# Variants of a nanobody against an ASCH domain-containing protein

The starting design is a 125-residue nanobody that sits on its target, an ASCH domain-containing protein, mainly through its CDR3 loop.

Target sequence: MQHIMRLNPSPFAMIENREKTIELRLNDEKRRLVNIGDEITFINTEDNRKTLKTEIVNIYKFKSFEELYAVLPLLKCGYTKEDVKTATPEDMLAYYSAKQQEKYGVLGIEIKVIS

Starting design: EVQLVESGGGLVQPGGSLTLSCAASGFTFSSYNMAWYRQAPGKKRELVAGILTDGNPIYMDSVKGRFTISRDNAKNSVYLQMNSLRAEDTAVYYCATPRKNVTFGVFRESRIGLWGQGTLVTVSS

Residues are numbered sequentially along each chain, without an antibody scheme. In CDR3, Phe104 rests against target Leu24, Cys77, Gly78, Tyr79, Asp91 and Met92, while Asn101 and Thr103 hydrogen-bond to target Ser10. Binder Arg99, Arg108 and Arg111 form salt bridges at an acidic patch made by target Asp83 and Asp91. From CDR1, Ser31 hydrogen-bonds to target Glu46.

All structures and binding changes here are computed, and none is confirmed by measurement. Each variant is made from and compared with the working design, the best one so far.

## 1. p.Asn101Asp and p.Val102Ser

How do p.Asn101Asp and p.Val102Ser affect the starting design?

The variant is predicted to underperform it by a wide margin. In the starting CDR3, Asn101 makes a backbone hydrogen bond to target Ser10, and Val102 only grazes target Ser10 and Asp83. The variant cannot be placed reliably on the target, so its contacts offer no explanation. Both edits are dropped.

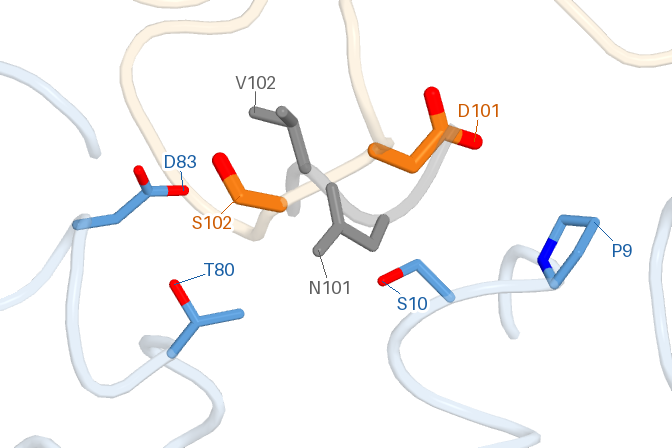
Edits p.Asn101Asp and p.Val102Ser, laid onto the earlier pose near target Ser10 and Asp83, with old side chains gray, new ones orange and target residues blue. These views use one predicted model apiece and draw its polar contacts as dashes; the text goes by what most predictions agree on, which may be fewer bonds.

## 2. p.Ser31His and p.Val102Thr

Do p.Ser31His and p.Val102Thr make a stronger binder or a weaker one?

A much weaker one, by prediction. A bulky ring replaces the CDR1 serine that bonds to target Glu46, and the lightly engaged Val102 becomes more polar. No dependable pose emerges and neither edit can be singled out, so the starting design stays.

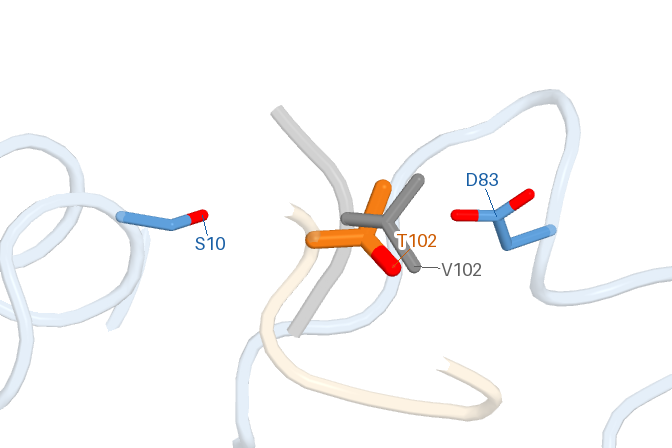
Edit p.Val102Thr near target Ser10 and Asp83.

## 3. p.Asn101Gly

Could p.Asn101Gly weaken the interaction?

That is unlikely, as it is predicted to strengthen it greatly. Gly101 keeps the backbone hydrogen bond to target Ser10, which needs no side chain. Binder Phe107 now leans on target Ala94, while binder Thr103 loses its bond to target Ser10. Glycine allows backbone angles that strain other residues, so it may let CDR3 settle more comfortably. The edit is carried forward.

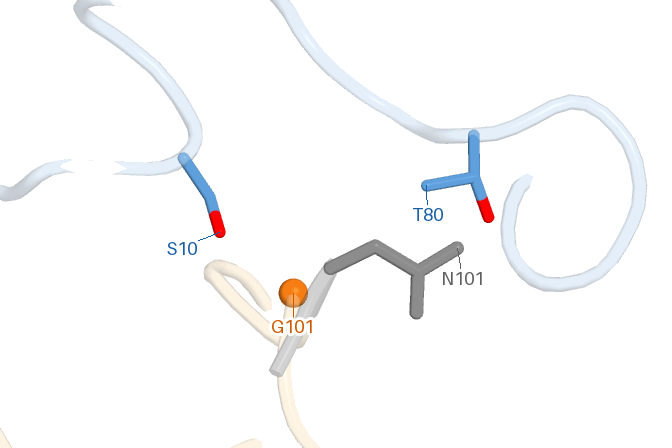
Edit p.Asn101Gly near target Ser10 and Thr80.

## 4. p.Phe104Tyr

Where does the p.Phe104Tyr variant stand relative to the working design?

It is ahead in predicted binding. The CDR3 ring still lies against target Leu24, Cys77, Gly78, Tyr79 and Met92, and tyrosine adds a hydrogen bond to the backbone of Cys77. Binder Ser31 also gains contact with target Pro9. The new hydroxyl probably supplies a polar anchor without sacrificing aromatic packing. Tyr104 joins the working design.

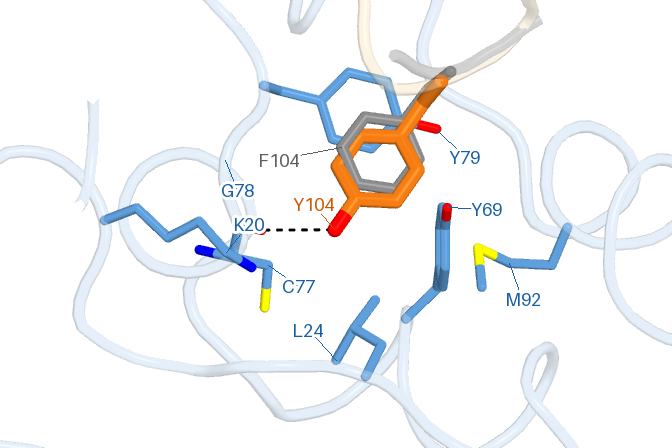
Edit p.Phe104Tyr among target Leu24, Cys77, Tyr79 and Met92.

## 5. p.Ser31Pro and p.Arg108Asn

Imagine the working design with p.Ser31Pro and p.Arg108Asn. How would its affinity compare?

Its predicted affinity is lower. Pro31 touches target Pro9 and Glu46 as serine does, although nearby binder Thr28 lets go of Glu46. In CDR3, Arg108 bonds to the backbone of target Thr86 and pairs with target Asp91, whereas the shorter, neutral Asn108 holds no lasting contact. The lost salt bridge is a plausible cause, but the edits are not separated. Neither is kept.

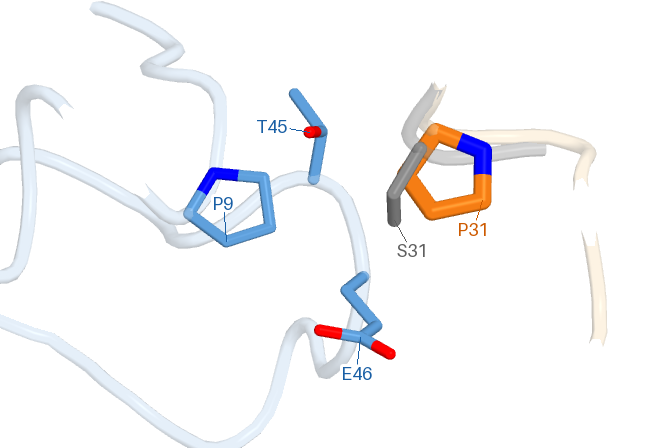
Edit p.Ser31Pro near target Pro9 and Glu46.

## 6. p.Arg99Met and p.Tyr104Arg

Can a variant with p.Arg99Met and p.Tyr104Arg out-bind the working design?

No, it is predicted to fall far short. Methionine cannot make the salt bridges that Arg99 forms with target Glu82 and Asp83, and Arg104 puts a charge where a ring meets target Leu24 and Met92. Either could hurt, but there is no trustworthy pose to consult. Both are discarded.

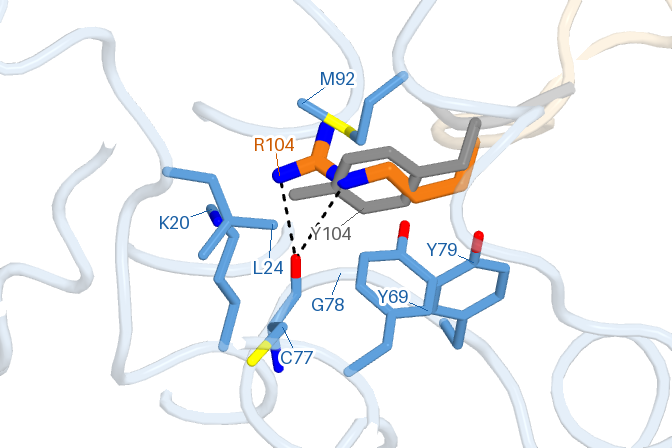
Edit p.Tyr104Arg among target Leu24, Cys77 and Met92.

## 7. p.Arg108Lys

What does p.Arg108Lys do to this binder?

The variant is expected to roughly match the working design. Lysine preserves the salt bridge with target Asp91 and the bond to the backbone of target Thr86, and adds a hydrogen bond to target Thr88. A long, positive side chain of either kind seems to serve here. With no clear gain, Arg108 stays.

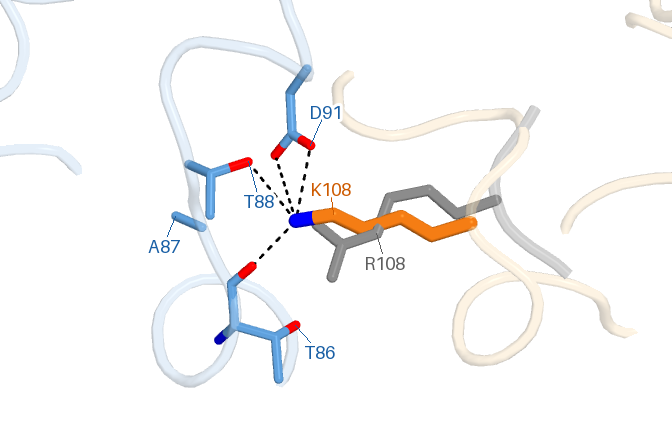
Edit p.Arg108Lys near target Thr86, Thr88 and Asp91.

## 8. p.Tyr104Pro

Which better describes the p.Tyr104Pro variant, stronger or weaker?

It is computed to be far weaker. Proline lacks the aromatic face that Tyr104 lays against target Leu24, Tyr79 and Met92, has no hydroxyl to offer target Cys77, and restricts the backbone. These are likely reasons only, since the variant finds no convincing placement. Tyr104 is retained.

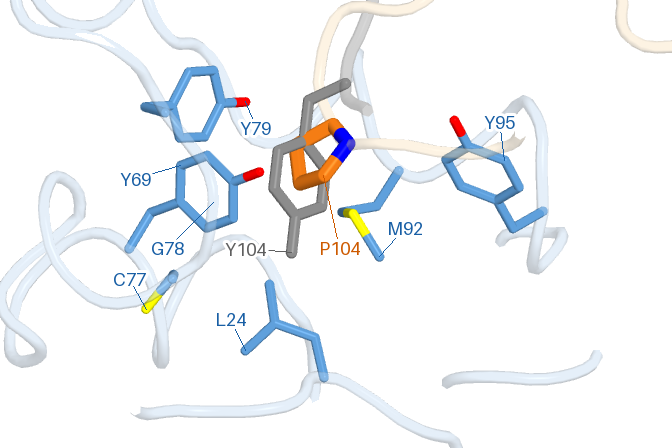
Edit p.Tyr104Pro among target Leu24, Cys77 and Tyr79.

## 9. p.Leu52Phe

Could p.Leu52Phe loosen the binder's hold?

Yes, it is predicted to weaken it severely. Leu52 in CDR2 nestles against target Tyr95, but Phe52 only brushes that residue and target Asn8. Binder Tyr104 gains a bond to target Lys20, while binder Thr28 and Ser31 lose hold of target Glu46 and Pro9, respectively. The larger, rigid ring may fit poorly and shift the binder. Leu52 stays.

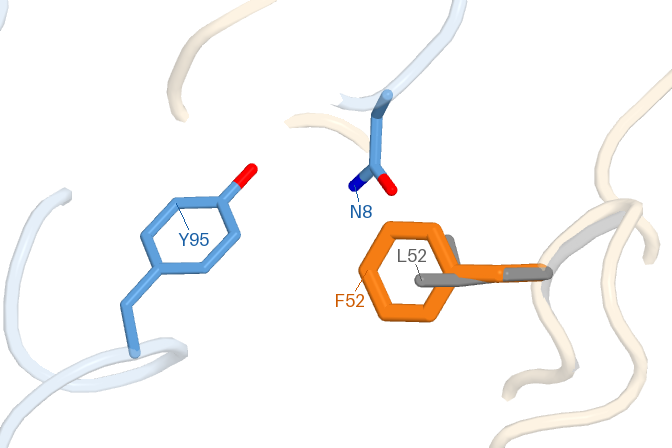
Edit p.Leu52Phe near target Asn8 and Tyr95, with the old binder laid onto the new pose.

## 10. p.Arg111Asn

Where does p.Arg111Asn leave the binder relative to the working design?

It is far behind in predicted binding. Arg111 in CDR3 lies along target Asp83, pairs with its charge and hydrogen-bonds to its backbone and to target Thr86. Asparagine has neither that reach nor that charge, which may explain the loss, though the variant's pose is too uncertain to read. The edit is dropped.

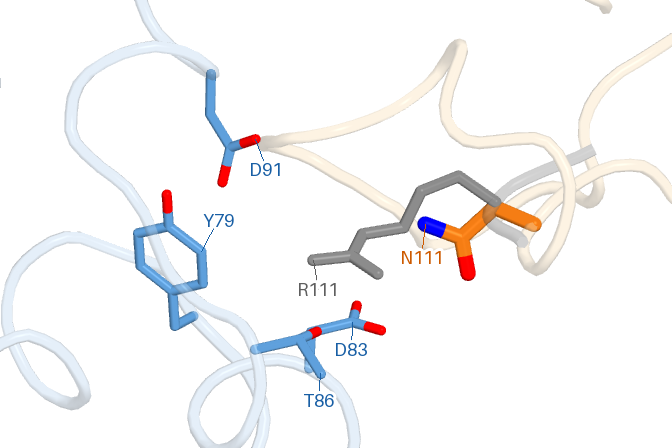
Edit p.Arg111Asn near target Asp83, Thr86 and Asp91.

## 11. p.Lys100Gln and p.Gly101His

Suppose the binder differs only by p.Lys100Gln and p.Gly101His. What happens to its affinity?

The modelled affinity is much lower. In CDR3, Gln100 loses the faint contact of Lys100 with target Ser10, while His101 keeps the backbone bond to that serine. New contacts even appear elsewhere, including binder Thr53 with target Asn8, so the contacts do not explain the result. Losing glycine's flexibility may matter, as may losing lysine's charge. Neither edit is kept.

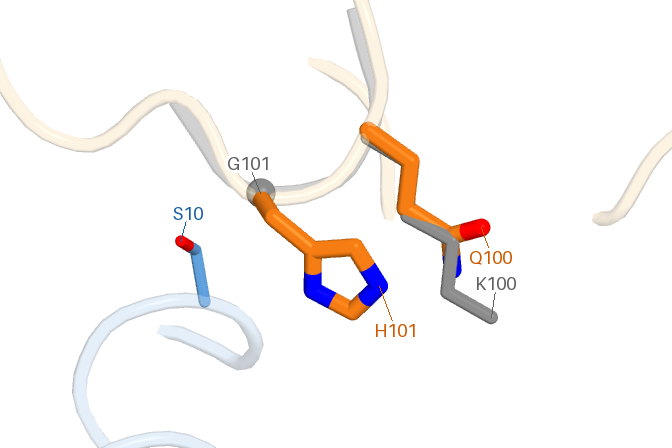
Edits p.Lys100Gln and p.Gly101His near target Ser10.

## 12. p.Asn33His and p.Phe107Tyr

Can the variant with p.Asn33His and p.Phe107Tyr bind more tightly than the working design?

Yes, it is predicted to. Asn33 in CDR1 scarcely reaches target Tyr95, whereas His33 hydrogen-bonds to both Tyr95 and target Asn8. In CDR3, Tyr107 rests on target Ala94 just as phenylalanine does, and Arg108 gains packing against target Thr86. Histidine's ring can donate and accept hydrogen bonds, which may suit this polar spot, but the gain belongs to the pair. Both edits are carried forward.

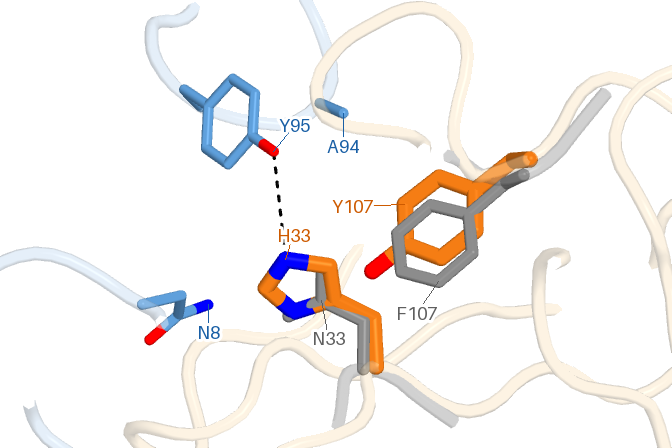
Edits p.Asn33His and p.Phe107Tyr near target Asn8, Ala94 and Tyr95.

## 13. p.Thr103Phe and p.Tyr107Trp

How does the binder fare with p.Thr103Phe and p.Tyr107Trp?

It is expected to underperform the working design badly. Phe103 keeps threonine's contact with target Pro11 and its backbone bond to target Tyr95, and adds packing on target Asn8 and Tyr95. Trp107 remains on target Ala94. However, binder Thr28 parts from target Glu46, and binder Ser31 from target Pro9. Extra bulk in CDR3 may lever CDR1 away. Both edits are set aside.

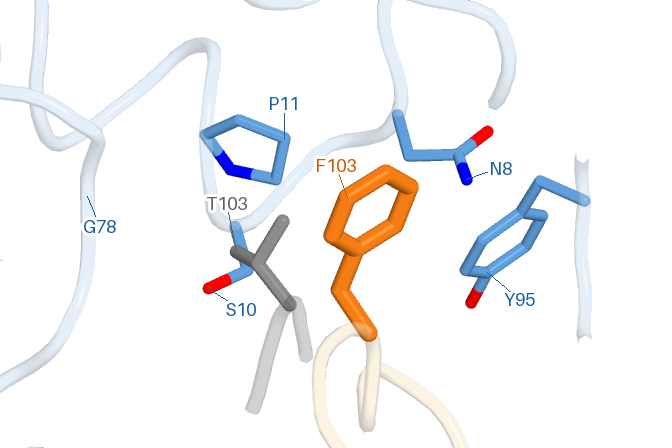
Edit p.Thr103Phe near target Asn8, Pro11 and Tyr95.

## 14. p.Ser31Asn and p.Arg111Asn

Is the binder stronger or weaker with p.Ser31Asn and p.Arg111Asn?

It is much weaker, according to the prediction. Asn31 trades serine's packing on target Pro9 and Glu46 for a hydrogen bond to Glu46. Asn111 merely skims target Asp83, giving up arginine's salt bridges to target Asp83 and Asp91 and its bond to target Thr86. Variant 10 makes position 111 the likelier cause, leaving the effect of Asn31 unknown. Neither edit is adopted.

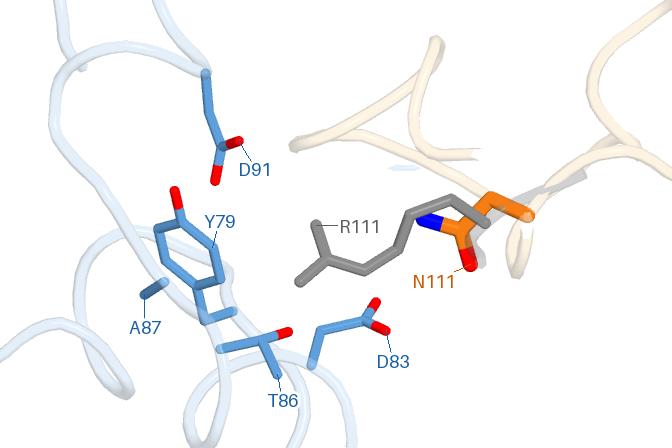
Edit p.Arg111Asn beside target Tyr79, Asp83 and Asp91.

## 15. p.Tyr104Leu

Might p.Tyr104Leu weaken the interaction?

Yes, weaker binding is predicted. Leucine still touches target Cys77, Gly78 and Tyr79, but loses tyrosine's contact with target Leu24 and Met92 and its bond to the Cys77 backbone. Binder His33 also loses its bond to target Asn8, and binder Arg111 its salt bridge to target Asp91. A smaller hydrophobic side chain apparently fills this site only in part. Tyr104 stays.

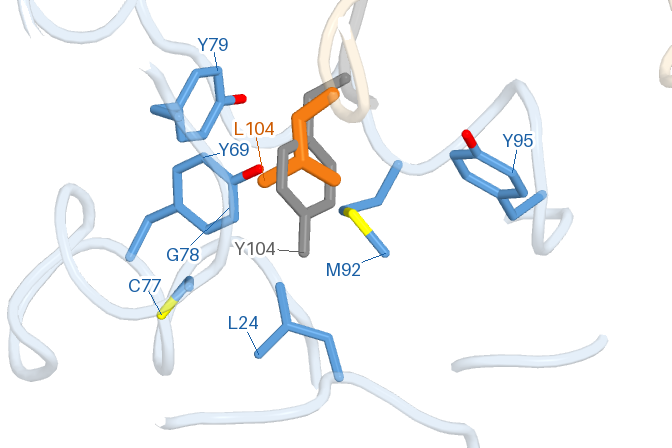
Edit p.Tyr104Leu among target Leu24, Cys77 and Met92.

## 16. p.Leu52Ser and p.Tyr104Leu

Where does a variant with p.Leu52Ser and p.Tyr104Leu rank against the working design?

Its computed binding lags far behind. Ser52 gives up leucine's packing on target Tyr95 and only grazes target Ala94. Leu104 meets target Gly78, Tyr79 and Met92 but again lacks the bond to target Cys77. The drop exceeds that of p.Tyr104Leu alone, suggesting that serine is too small or too polar for position 52. Both edits are dropped.

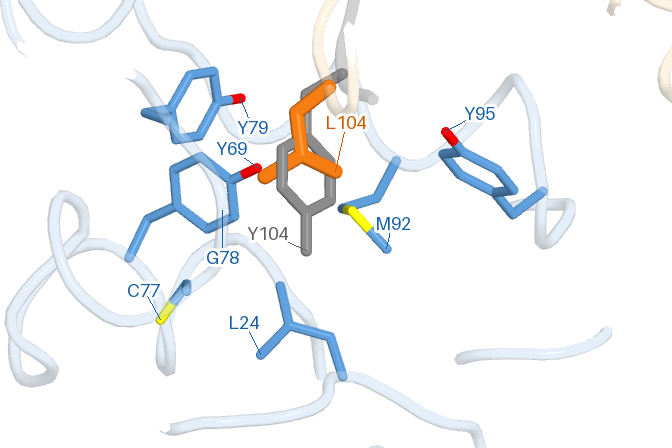
Edit p.Tyr104Leu beside target Gly78, Tyr79 and Met92.

## 17. p.Arg111Asn

Picture the present working design with p.Arg111Asn alone. How would its affinity compare?

The predicted affinity is far lower. Asn111 hardly reaches target Asp83, and arginine's links to target Asp83, Thr86 and Asp91 disappear. CDR1 also loses contacts with target Pro9 and Glu46. A new bond from binder Arg108 to target Thr86 does not seem to compensate. This edit alone could account for variant 14, and Arg111 is retained.

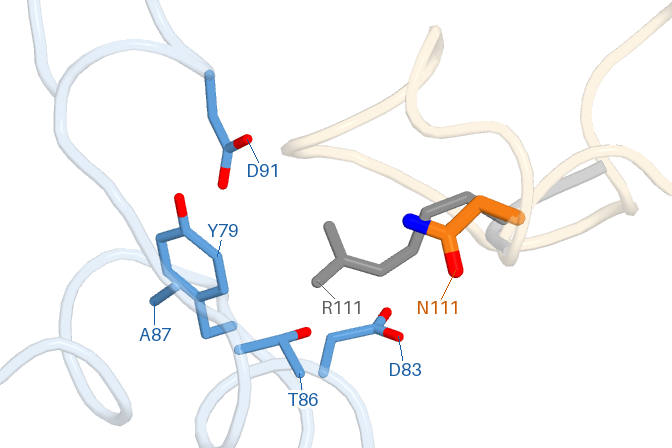
Edit p.Arg111Asn with target Asp83, Thr86, Ala87 and Asp91.

## 18. p.Tyr104Trp and p.Arg111Ala

Can p.Tyr104Trp with p.Arg111Ala out-bind the working design?

No, the pair is expected to fall far short. Trp104 preserves most of tyrosine's packing, still bonds to the backbone of target Cys77 and reaches target Tyr95. Ala111 keeps none of arginine's hold on the acidic patch. That loss is the probable cause, given the other variants at 111, so tryptophan's own merit remains open. Neither edit is kept.

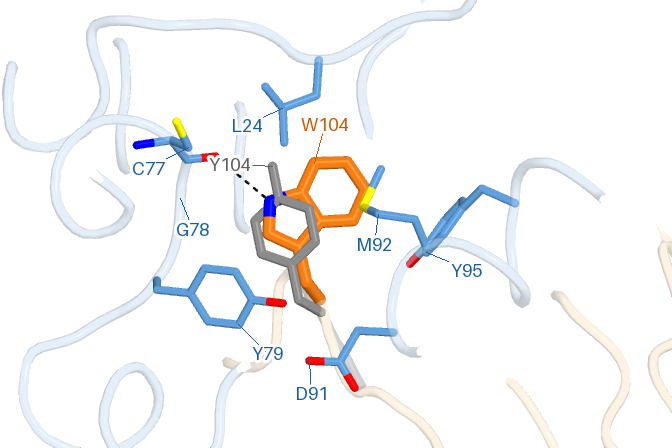
Edit p.Tyr104Trp among target Leu24, Cys77, Met92 and Tyr95.

## 19. p.Asn56Leu

What effect does p.Asn56Leu have on the binder?

The variant is predicted to be about level with the working design. Asn56 in CDR2 lightly brushes target Tyr95, and Leu56 is similarly loose against target Ala94 and Tyr95. The position seems too peripheral for this swap to matter, and Asn56 stays.

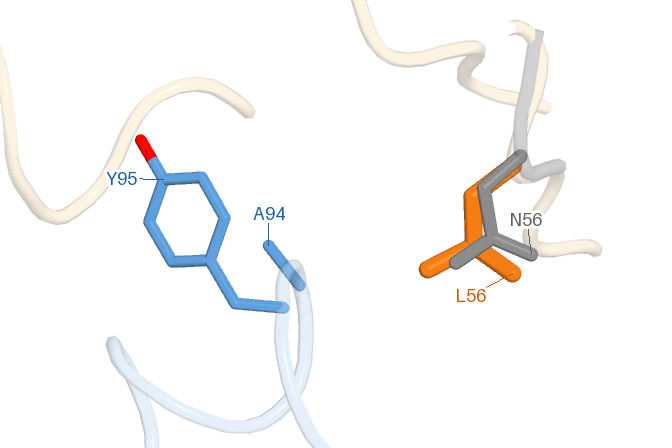
Edit p.Asn56Leu near target Ala94 and Tyr95.

## Which design comes out on top?

Variant 12 is the best overall, with predicted binding far stronger than that of the start. It carries p.Asn33His, p.Asn101Gly, p.Phe104Tyr and p.Phe107Tyr.

Final design: EVQLVESGGGLVQPGGSLTLSCAASGFTFSSYHMAWYRQAPGKKRELVAGILTDGNPIYMDSVKGRFTISRDNAKNSVYLQMNSLRAEDTAVYYCATPRKGVTYGVYRESRIGLWGQGTLVTVSS

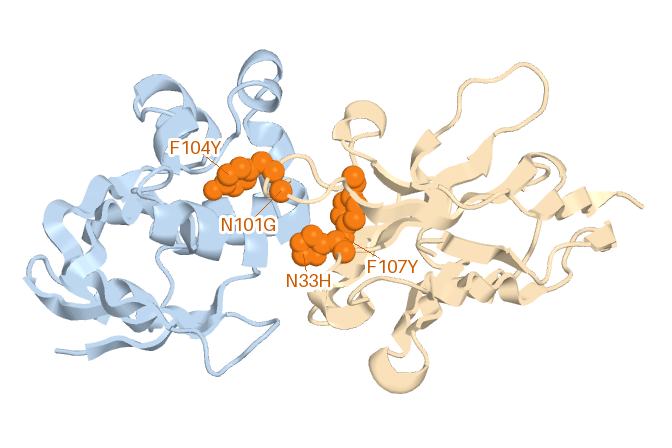
The whole final complex, with the target pale blue, the binder pale orange and side chains that differ from the start as orange spheres.

## What does this target want from a binder?

The predictions favor a CDR3 that combines an aromatic anchor with positive charge. Tyrosine suits binder position 104, spanning target Leu24, Tyr79 and Met92 while bonding to the backbone of target Cys77. Arginine at 111 engages target Asp83, Thr86 and Asp91, supported by arginine or lysine at 108. Binder Arg99 also pairs with target Asp83, though it is never edited alone. Glycine is favored at 101, where the contact runs through the backbone.

Around target Tyr95, the predictions favor a medium-sized hydrophobic leucine at binder position 52, along with hydrogen-bonding His33 and aromatic Tyr107 taken as a pair. Position 56 accepts asparagine or leucine.

They argue against short, neutral residues at 111, leucine or proline at 104, and phenylalanine or probably serine at 52. Paired edits also caution against removing the charge at 108, enlarging 103 and 107 together, or making 102 polar. Added contacts alone are a poor guide, since several variants gain some and still lose predicted affinity, often as CDR1 slips from target Pro9 and Glu46.